The target is a carboxymuconolactone decarboxylase family protein from Actinomycetota.

Target sequence: MDQASSEQSSSTGQEITEAQARAARRTRGIERMSEIYNFEVGDGPGDFYGYTLEHLFGDIWERPGLSLRDRRLLLIGLMVADGLSDTLQVQLDSCLDKGDLSADDLEEIVVFLSHYAGWPKGAGLNNQVSTAIGRHNKKLAKQAEES

Starting antibody Fv, numbered sequentially along each chain: VH: EVQLVQSGPELKKPGASVKVSCKASGYTFTKHFMNWVRQAPGQGLEWMGWINGSTGSTTYADDFKGRFVFSLDTSVSTAYLQISSLKAEDTAVYYCERRVVESNWGQGTLVTVSS VL: DIQVTQSPSSLSASVGDRVTITCITSTDIFAFLNWYQQKPGKVPKLLISGAEILQPGVPSRFSGSGSGTDFTLTISSLQPEDVATYYCLQQYRGLHTFGQGTKVEIK

Computed backbone of the complex, before any changes:
Amino acid sequence: MDQASSEQSSSTGQEITEAQARAARRTRGIERMSEIYNFEVGDGPGDFYGYTLEHLFGDIWERPGLSLRDRRLLLIGLMVADGLSDTLQVQLDSCLDKGDLSADDLEEIVVFLSHYAGWPKGAGLNNQVSTAIGRHNKKLAKQAEES
Amino acid sequence: EVQLVQSGPELKKPGASVKVSCKASGYTFTKHFMNWVRQAPGQGLEWMGWINGSTGSTTYADDFKGRFVFSLDTSVSTAYLQISSLKAEDTAVYYCERRVVESNWGQGTLVTVSS
Amino acid sequence: DIQVTQSPSSLSASVGDRVTITCITSTDIFAFLNWYQQKPGKVPKLLISGAEILQPGVPSRFSGSGSGTDFTLTISSLQPEDVATYYCLQQYRGLHTFGQGTKVEIK
């Protein structure tokens, strides 16, 4: 669609084709996802990774209406409720490393979500939070030792 | 255009230290990771780890935990690799690499460690 | 620790031959595997990202396939300028691993 209807207008910064605009969004998506997750994200094939990188991370995460912290809180709640433990661990580790949520914040989240998501899911979250805090503290100790 | 320009070759004795630089241009340095890759003479590529340009956080491959330290100077868009207590087996070319959709490599820095 | 086993370690083929190089990972990395080419005396060059995404300027005789743990780089018709060492790199999450490399030569 965009390729067939792309505009070819000539003006300062306006000569970018739709293909070039998509490539730029792809780069922004990788940058943003890597920043949010605090590890270098690779490119991926097909429409799923295309929408993930170009739209979800390259556009939706760039919207000003919610902060990074707000979005992490929403995702943590969703992932606990859906039992998405692997993707949840990425959010827990990265929020500590980026400083968007503190260890104290995560401990409060455990208490709160245990009462809404139930104690078995709360116990799982508690274990994952403890793991993330332990990893984060080891990273801080190693960085201080090496600087 | 993205460019990574590394410091020149180094000749060192065992026990010394070396600091390799990788000066970046053509992109927003603080939005990207910098990878370090080692290639000993006649050998394959070894990923050493990365440093996050925005936070300075690092990850090292197991074999590079210890004597190898990544750092940044964001004011001059430069990443550094410091190797302490140099050993003969540290003789290698050390590359910096930026990887997003594309991959950009420094020209490599030969570090030679001999008595 | 994701281990990557690349094979073969070297190969020799005639111009025009189909060449296949494989990488096998110790755990599922989905599609997060890259292929690099390093010609003698040169810096490495990314050929393929995300298992199958051909980089701009890379000849169409190069292709990648696979997902999960088994990945393949194919050169459909080997050319003299393809003499190089080829590396895969797994890039799943925060730790990366290069394969040992495959040296490709012309008979």
């Amino acid at each position: 669609m965009d390729q067939a209807s792309s505009e070819q207008s000539s003006s300062t910064g306006q000569e970018i084709t739709e293909a070039q605009a998509r490539a730029a969004r792809r780069t922004r998506g990788i940058e943003r996802m890597s920043e949010i997750y605090n590890f270098e994200v690779g490119d991926g094939p097909g429409d799923f990774y295309g929408y993930t990188l170009e739209h979800l991370f390259g556009d939706i995460w760039e919207r000003p209406g919610l902060s990074l912290r707000d979005r992490r809180l929403l995702l943590i709640g969703l992932m606990v409720a859906d039992g998405l433990s692997d993707t949840l661990q990425v959010q827990l580790d990265s929020c500590l490393d980026k400083g968007d949520l503190s260890a104290d914040d995560l401990e409060e989240i455990v208490v709160f979500l245990s009462h809404y998501a139930g104690w078995p899911k709360g116990a799982g979250l508690n274990n994952q939070v403890s793991t993330a805090i332990g990893r984060h503290n080891k990273k801080l100790a190693k960085q201080a030792e090496e600087s | 255009e993205v460019q990574l320009v590394q410091s020149g070759p180094e000749l060192k004795k065992p026990g010394a230290s070396v600091k390799v630089s990788c000066k970046a241009s053509g992109y927003t340095f603080t939005k990207h990771f910098m990878n370090w890759v080692r290639q000993a003479p006649g050998q394959g590529l070894e990923w050493m780890g990365w440093i996050n340009g925005s936070t300075g956080s690092t990850t090292y491959a197991d074999d590079f935990k210890g004597r190898f330290v990544f750092s940044l100077d964001t004011s001059v868009s430069t990443a550094y690799l410091q190797i302490s207590s140099l050993k003969a087996e540290d003789t290698a070319v050390y590359y910096c690499e930026r990887r997003v959709v594309e991959s950009n490599w420094g020209q490599g820095t030969l570090v030679t460690v001999s008595s | 620790d994701i281990q990557v086993t690349q094979s073969p370690s070297s190969l020799s083929a005639s111009v025009g031959d189909r060449v296949t190089i494989t990488c096998i990972t110790s755990t599922d990395i989905f599609a997060f595997l890259n292929w690099y080419q390093q010609k003698p005396g040169k810096v490495p060059k990314l050929l393929i990202s995300g298992a199958e995404i051909l980089q701009p300027g890379v000849p169409s005789r190069f292709s990648g396939s696979g997902s999960g743990t088994d990945f393949t780089l194919t050169i459909s018709s080997l050319q003299p300028e393809d003499v190089a060492t080829y590396y895969c790199l797994q890039q799943y999450r925060g730790l990366h691993t290069f394969g040992q490399g495959t040296k490709v030569e012309i008979k």

All structures and binding changes here were predicted computationally, and none was confirmed by measurement.

## Candidate 1

Relative to the starting template, heavy-chain H32N+V101T was predicted to favor complex formation. In CDR-H1, Asn32 kept histidine's hydrogen bond to target Glu31 but lost its packing. In CDR-H3, Thr101 stayed against target Arg26 and left Thr27. These contacts don't explain the gain. This candidate became the template.

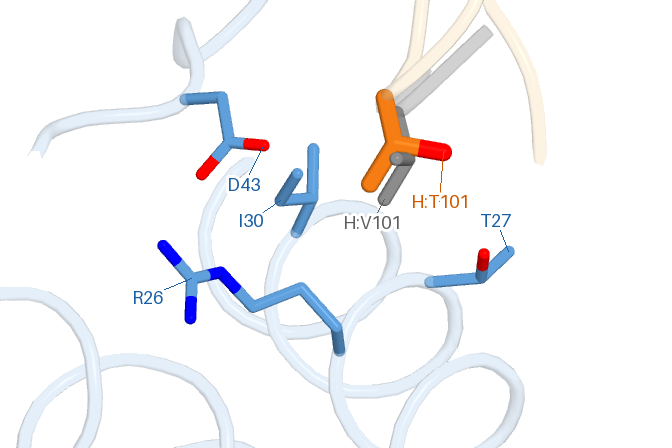
Heavy-chain V101T, old side chain in gray and new in orange, with target Arg26, Thr27, Ile30 and Asp43 in blue. The close-ups each come from a single predicted structure, whose polar contacts are dashed; some don't hold up in repeat predictions, and the text doesn't count them.

## Candidate 2

With heavy-chain F33I + light-chain E52T, predicted affinity worsened. Heavy-chain Phe33 had spanned target Ser34, Asn38, Phe39 and Glu40, whereas the smaller isoleucine reached only the last two. Light-chain Thr52 largely lost glutamate's contact with target Pro45. Either loss could have outweighed new contacts from heavy-chain Thr55. The template stayed.

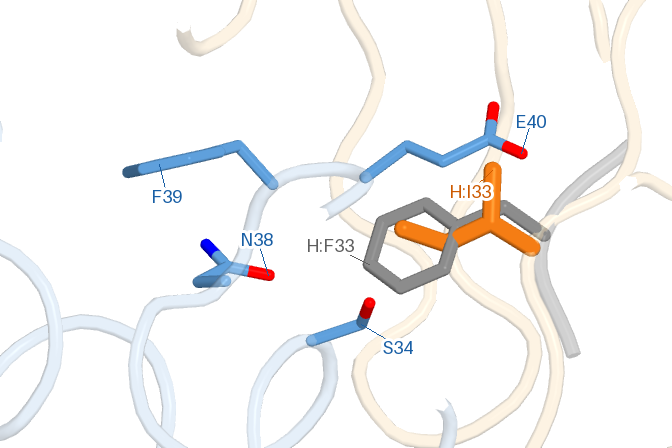
Heavy-chain F33I with target Ser34, Asn38, Phe39 and Glu40.

## Candidate 3

The computed effect of heavy-chain N35L + light-chain R93S was strongly detrimental. No reliable binding arrangement emerged, so the new contacts are unknown. Heavy-chain Asn35 had hydrogen-bonded to target Glu40, which leucine's side chain cannot do, and light-chain Arg93 had rested against target Phe39. Both mutations were dropped.

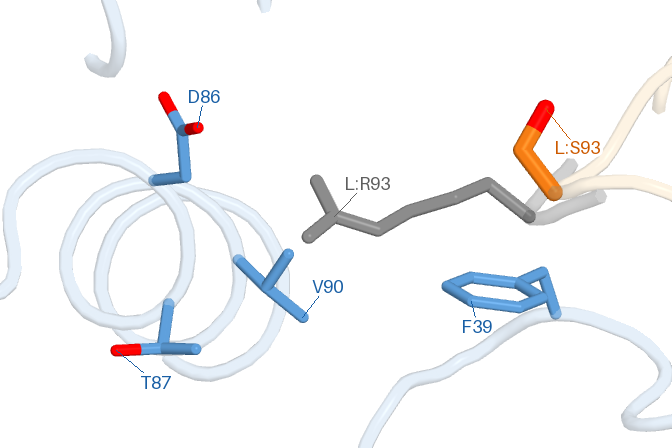
Light-chain R93S with target Phe39, Asp86, Thr87 and Val90.

## Candidate 4

The predicted outcome for heavy-chain T55N + light-chain G94Y was a gain. In CDR-H2, Asn55 hydrogen-bonded to target Asn38, which threonine had only grazed. In CDR-L3, Tyr94 packed against target Phe39, supplying aromatic surface that glycine lacked. Neighboring Arg93 gained a salt bridge to target Asp86, while light-chain His96 left target Glu40. Both mutations joined the template.

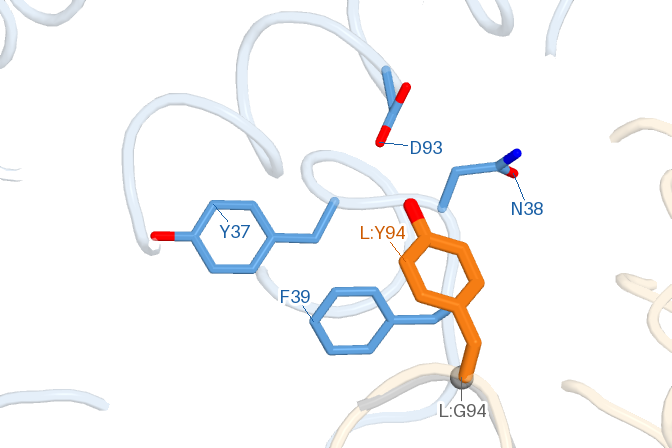
Light-chain G94Y with target Tyr37, Asn38, Phe39 and Asp93.

## Candidate 5

Heavy-chain R99M + light-chain S49T sharply reduced predicted affinity. In CDR-H3, Met99 still touched target Glu40 but could not replace arginine's salt bridge. Light-chain framework position 49 skimmed target Asp43 both before and after, making the lost charge pair the likelier cause. The template was kept.

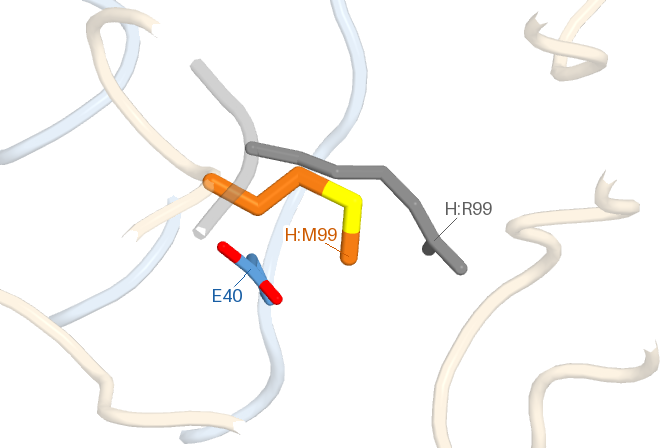
Heavy-chain R99M with target Glu40.

## Candidate 6

For light-chain R93E+Y94E, modelled binding was weaker than the template's. Both glutamates still touched target Phe39, but position 93 lost its contact with target Val90 and its salt bridge to Asp86. Negative charge probably sat poorly near that aspartate, and removing the tyrosine ring may have added to the cost. Neither mutation was retained.

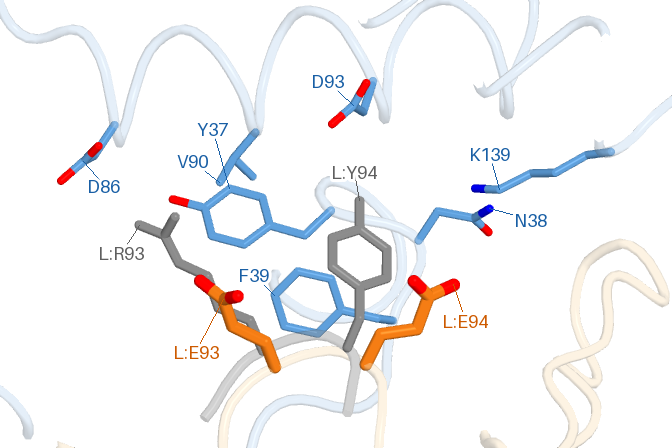
Light-chain R93E+Y94E with target Tyr37, Asn38, Phe39, Asp86, Val90, Asp93 and Lys139.

## Candidate 7

Relative to the template, heavy-chain R99L + light-chain R93S was predicted to strongly disfavor complex formation. The antibody could not be placed reliably on the target. The replaced arginines had formed salt bridges to target Glu40 and Asp86, respectively, which neither neutral replacement could supply. The template stood.

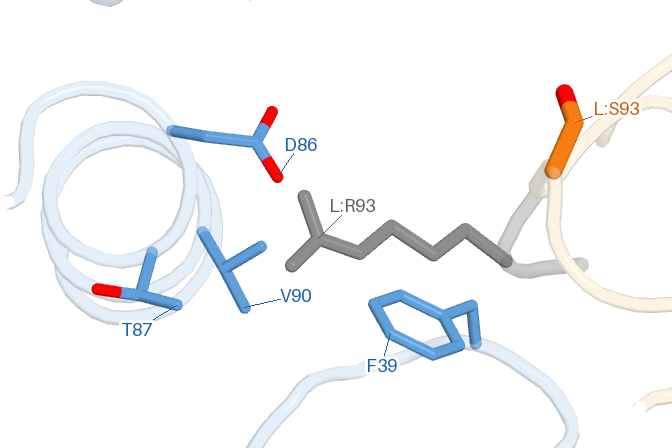
Light-chain R93S, overlaid on the earlier design's pose, with target Phe39, Asp86, Thr87 and Val90.

## Candidate 8

With heavy-chain N35R + light-chain Q91T, computed affinity fell. Heavy-chain Arg35 replaced asparagine's hydrogen bond to target Glu40 with a salt bridge. However, heavy-chain Arg99 switched from Glu40 to target Glu31, and heavy-chain Asn32 lost its bond there. The bulky newcomer apparently displaced an existing network. Light-chain position 91 made only marginal contact either way. Both mutations were discarded.

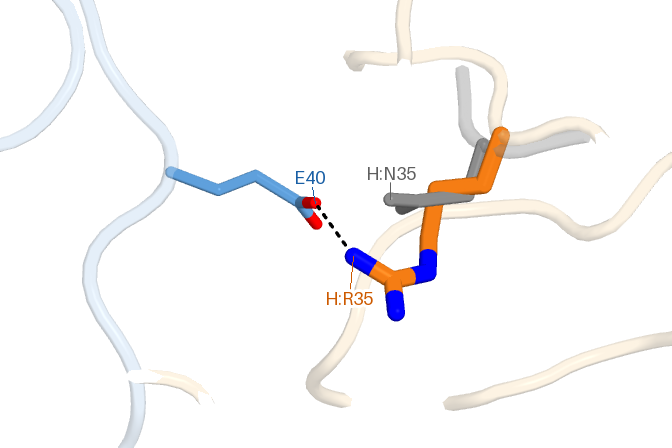
Heavy-chain N35R with target Glu40.

## Candidate 9

From heavy-chain K31N+V100T + light-chain F30Y, essentially no effect on affinity was expected. Heavy-chain Asn31 sat more closely against target Glu31 than lysine had, while heavy-chain Thr100 kept target Thr27 but lost Ile30. Light-chain Tyr30, like phenylalanine, only brushed target Tyr49. Small changes may have cancelled, and the template remained.

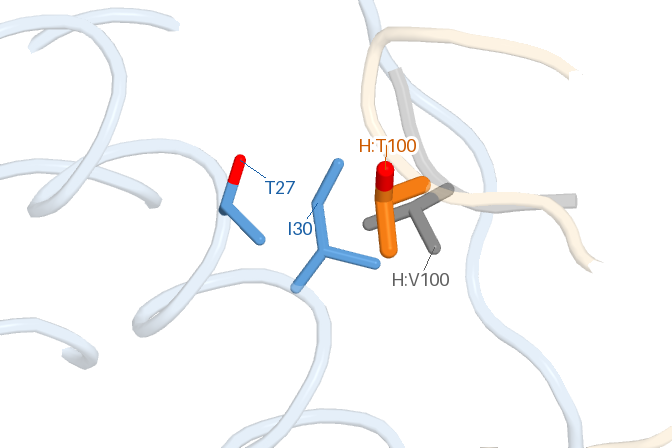
Heavy-chain V100T with target Thr27 and Ile30.

## Candidate 10

The predicted outcome for heavy-chain F33I+S57R+V100E was a large loss. With no dependable model of the complex, the cause is uncertain. The mutations removed Phe33's broad ring, replaced Ser57's small hydrogen-bonding group beside target Asn38, and introduced charge where Val100 had met target Thr27 and Ile30. None was kept.

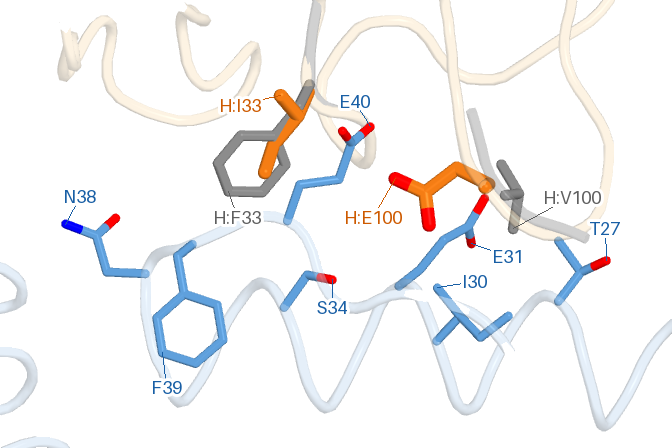
Heavy-chain F33I+V100E, overlaid on the earlier design's pose, with target Thr27, Ile30, Glu31, Ser34, Asn38, Phe39 and Glu40.

## Candidate 11

Heavy-chain F33V+W50Y + light-chain F30Q lowered predicted affinity. Heavy-chain Val33 retained only target Glu40 from phenylalanine's broad patch. Heavy-chain Tyr50 kept tryptophan's contact with target Phe39 and added Glu40, while light-chain Gln30 hydrogen-bonded to target Tyr49. Those additions apparently could not offset the lost packing, or possible repulsion as heavy-chain Lys65 neared target Lys142. The template held.

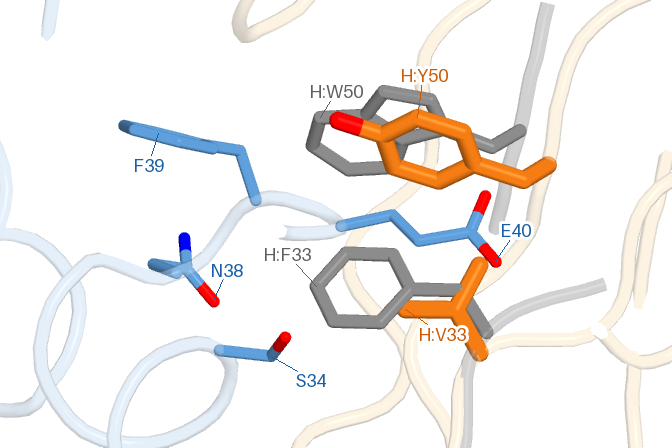
Heavy-chain F33V+W50Y with target Ser34, Asn38, Phe39 and Glu40.

## Candidate 12

For heavy-chain R98S + light-chain R93Q, computed binding was weaker than the template's. Heavy-chain Ser98 lost arginine's faint contact with target Glu31. Light-chain Gln93 kept target Phe39 but gave up Val90 and the Asp86 salt bridge, suggesting that a long polar side chain was insufficient without the charge. Both mutations were left behind.

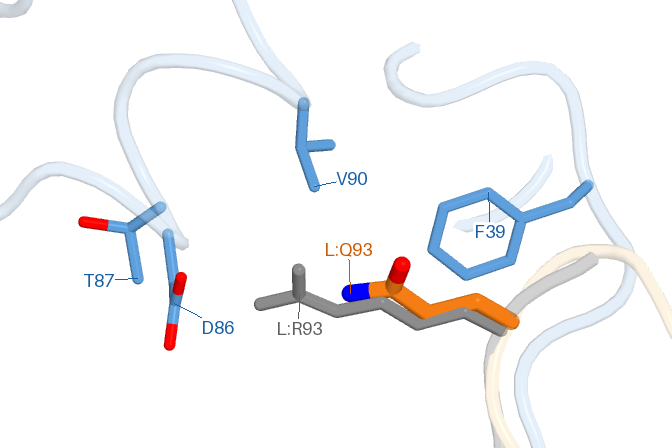
Light-chain R93Q with target Phe39, Asp86, Thr87 and Val90.

## Candidate 13

Relative to the template, heavy-chain F33Q+S57P was predicted to greatly disfavor complex formation. Gln33 hydrogen-bonded to the backbone of target Glu40 but abandoned Ser34, Asn38 and Phe39. Pro57 touched target Asn38 without serine's hydrogen bond, and heavy-chain Asn55 lost its bond there too, perhaps because proline reshaped CDR-H2. The template was unchanged.

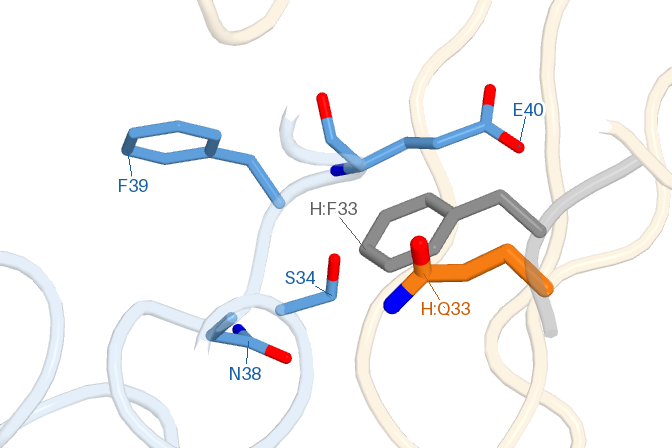
Heavy-chain F33Q with target Ser34, Asn38, Phe39 and Glu40.

## Candidate 14

With heavy-chain K31S+N55T, predicted affinity was roughly maintained. Ser31 settled closer to target Glu31, while returning to Thr55 gave up the hydrogen bond to target Asn38. Unless Ser31 compensated, that bond mattered little, hinting that light-chain Tyr94 contributed more to candidate 4's gain. The template kept Lys31 and Asn55.

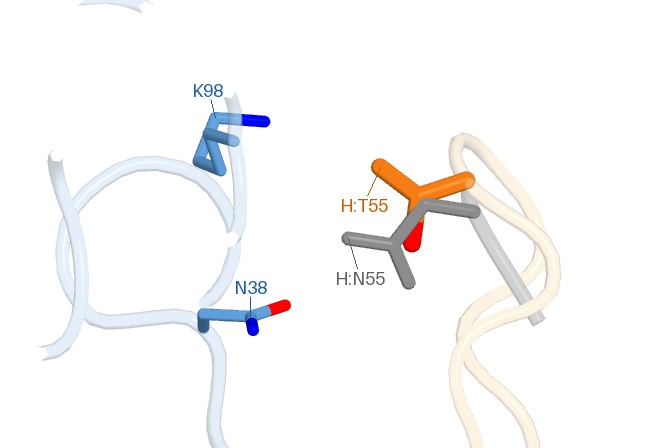
Heavy-chain N55T with target Asn38 and Lys98.

## Candidate 15

The computed effect of heavy-chain S57Q+V100T + light-chain F32Y was beneficial. Heavy-chain Gln57 preserved serine's hydrogen bond to target Asn38 and, being longer, made another to the backbone of target Asp97. Heavy-chain Thr100 again kept target Thr27 and lost Ile30. In CDR-L1, Tyr32 packed on target Gly42 and Tyr49, as phenylalanine had. The extra bond is a plausible explanation, though it was never tested alone. All three mutations were adopted.

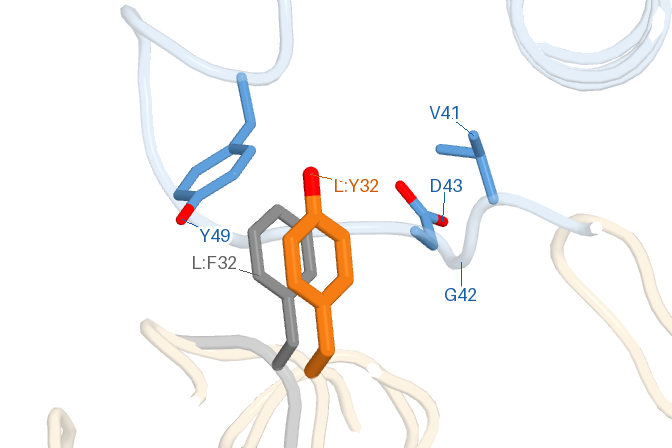
Light-chain F32Y with target Val41, Gly42, Asp43 and Tyr49.

## The resulting design

Candidate 15 was the best overall, with a confidently modelled interface and far better predicted binding than the start. It carried heavy-chain H32N+T55N+S57Q+V100T+V101T and light-chain F32Y+G94Y.

Final sequence: VH: EVQLVQSGPELKKPGASVKVSCKASGYTFTKNFMNWVRQAPGQGLEWMGWINGSNGQTTYADDFKGRFVFSLDTSVSTAYLQISSLKAEDTAVYYCERRTTESNWGQGTLVTVSS VL: DIQVTQSPSSLSASVGDRVTITCITSTDIFAYLNWYQQKPGKVPKLLISGAEILQPGVPSRFSGSGSGTDFTLTISSLQPEDVATYYCLQQYRYLHTFGQGTKVEIK

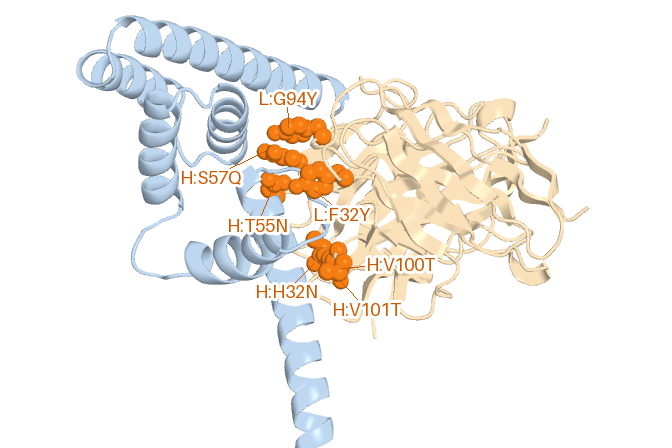
The final complex, with the target pale blue, the binder pale orange and side chains that differ from the start as orange spheres.

## What the target wants

The predictions centered on the target loop containing Asn38, Phe39 and Glu40, although mutations always came in groups, so individual roles remain inferences. For Glu40, they favored positive heavy-chain Arg99 alongside compact, hydrogen-bonding Asn35. Around Phe39, they favored aromatic rings: heavy-chain Phe33 and Trp50, and light-chain Tyr94. Light-chain Arg93 supplied both packing and a positive partner for target Asp86.

Target Asn38 suited neutral amides at heavy-chain 52, 55 and 57, with Gln57 long enough to reach the target backbone as well. At the edges, heavy-chain Asn32 and Arg98 met target Glu31, and small side chains at heavy-chain 100 and 101 lay against the nearby helix. Light-chain Ala31, Tyr32, Glu52 and Ile53 covered target Gly42 through Pro45 and Tyr49. Heavy-chain 31 appeared tolerant of change.

The predictions argued against shrinking heavy-chain Phe33, removing the charge from heavy-chain Arg99 or light-chain Arg93, crowding heavy-chain 35, or putting proline at heavy-chain 57. They favored adding contacts around this core while leaving its rings and salt bridges intact.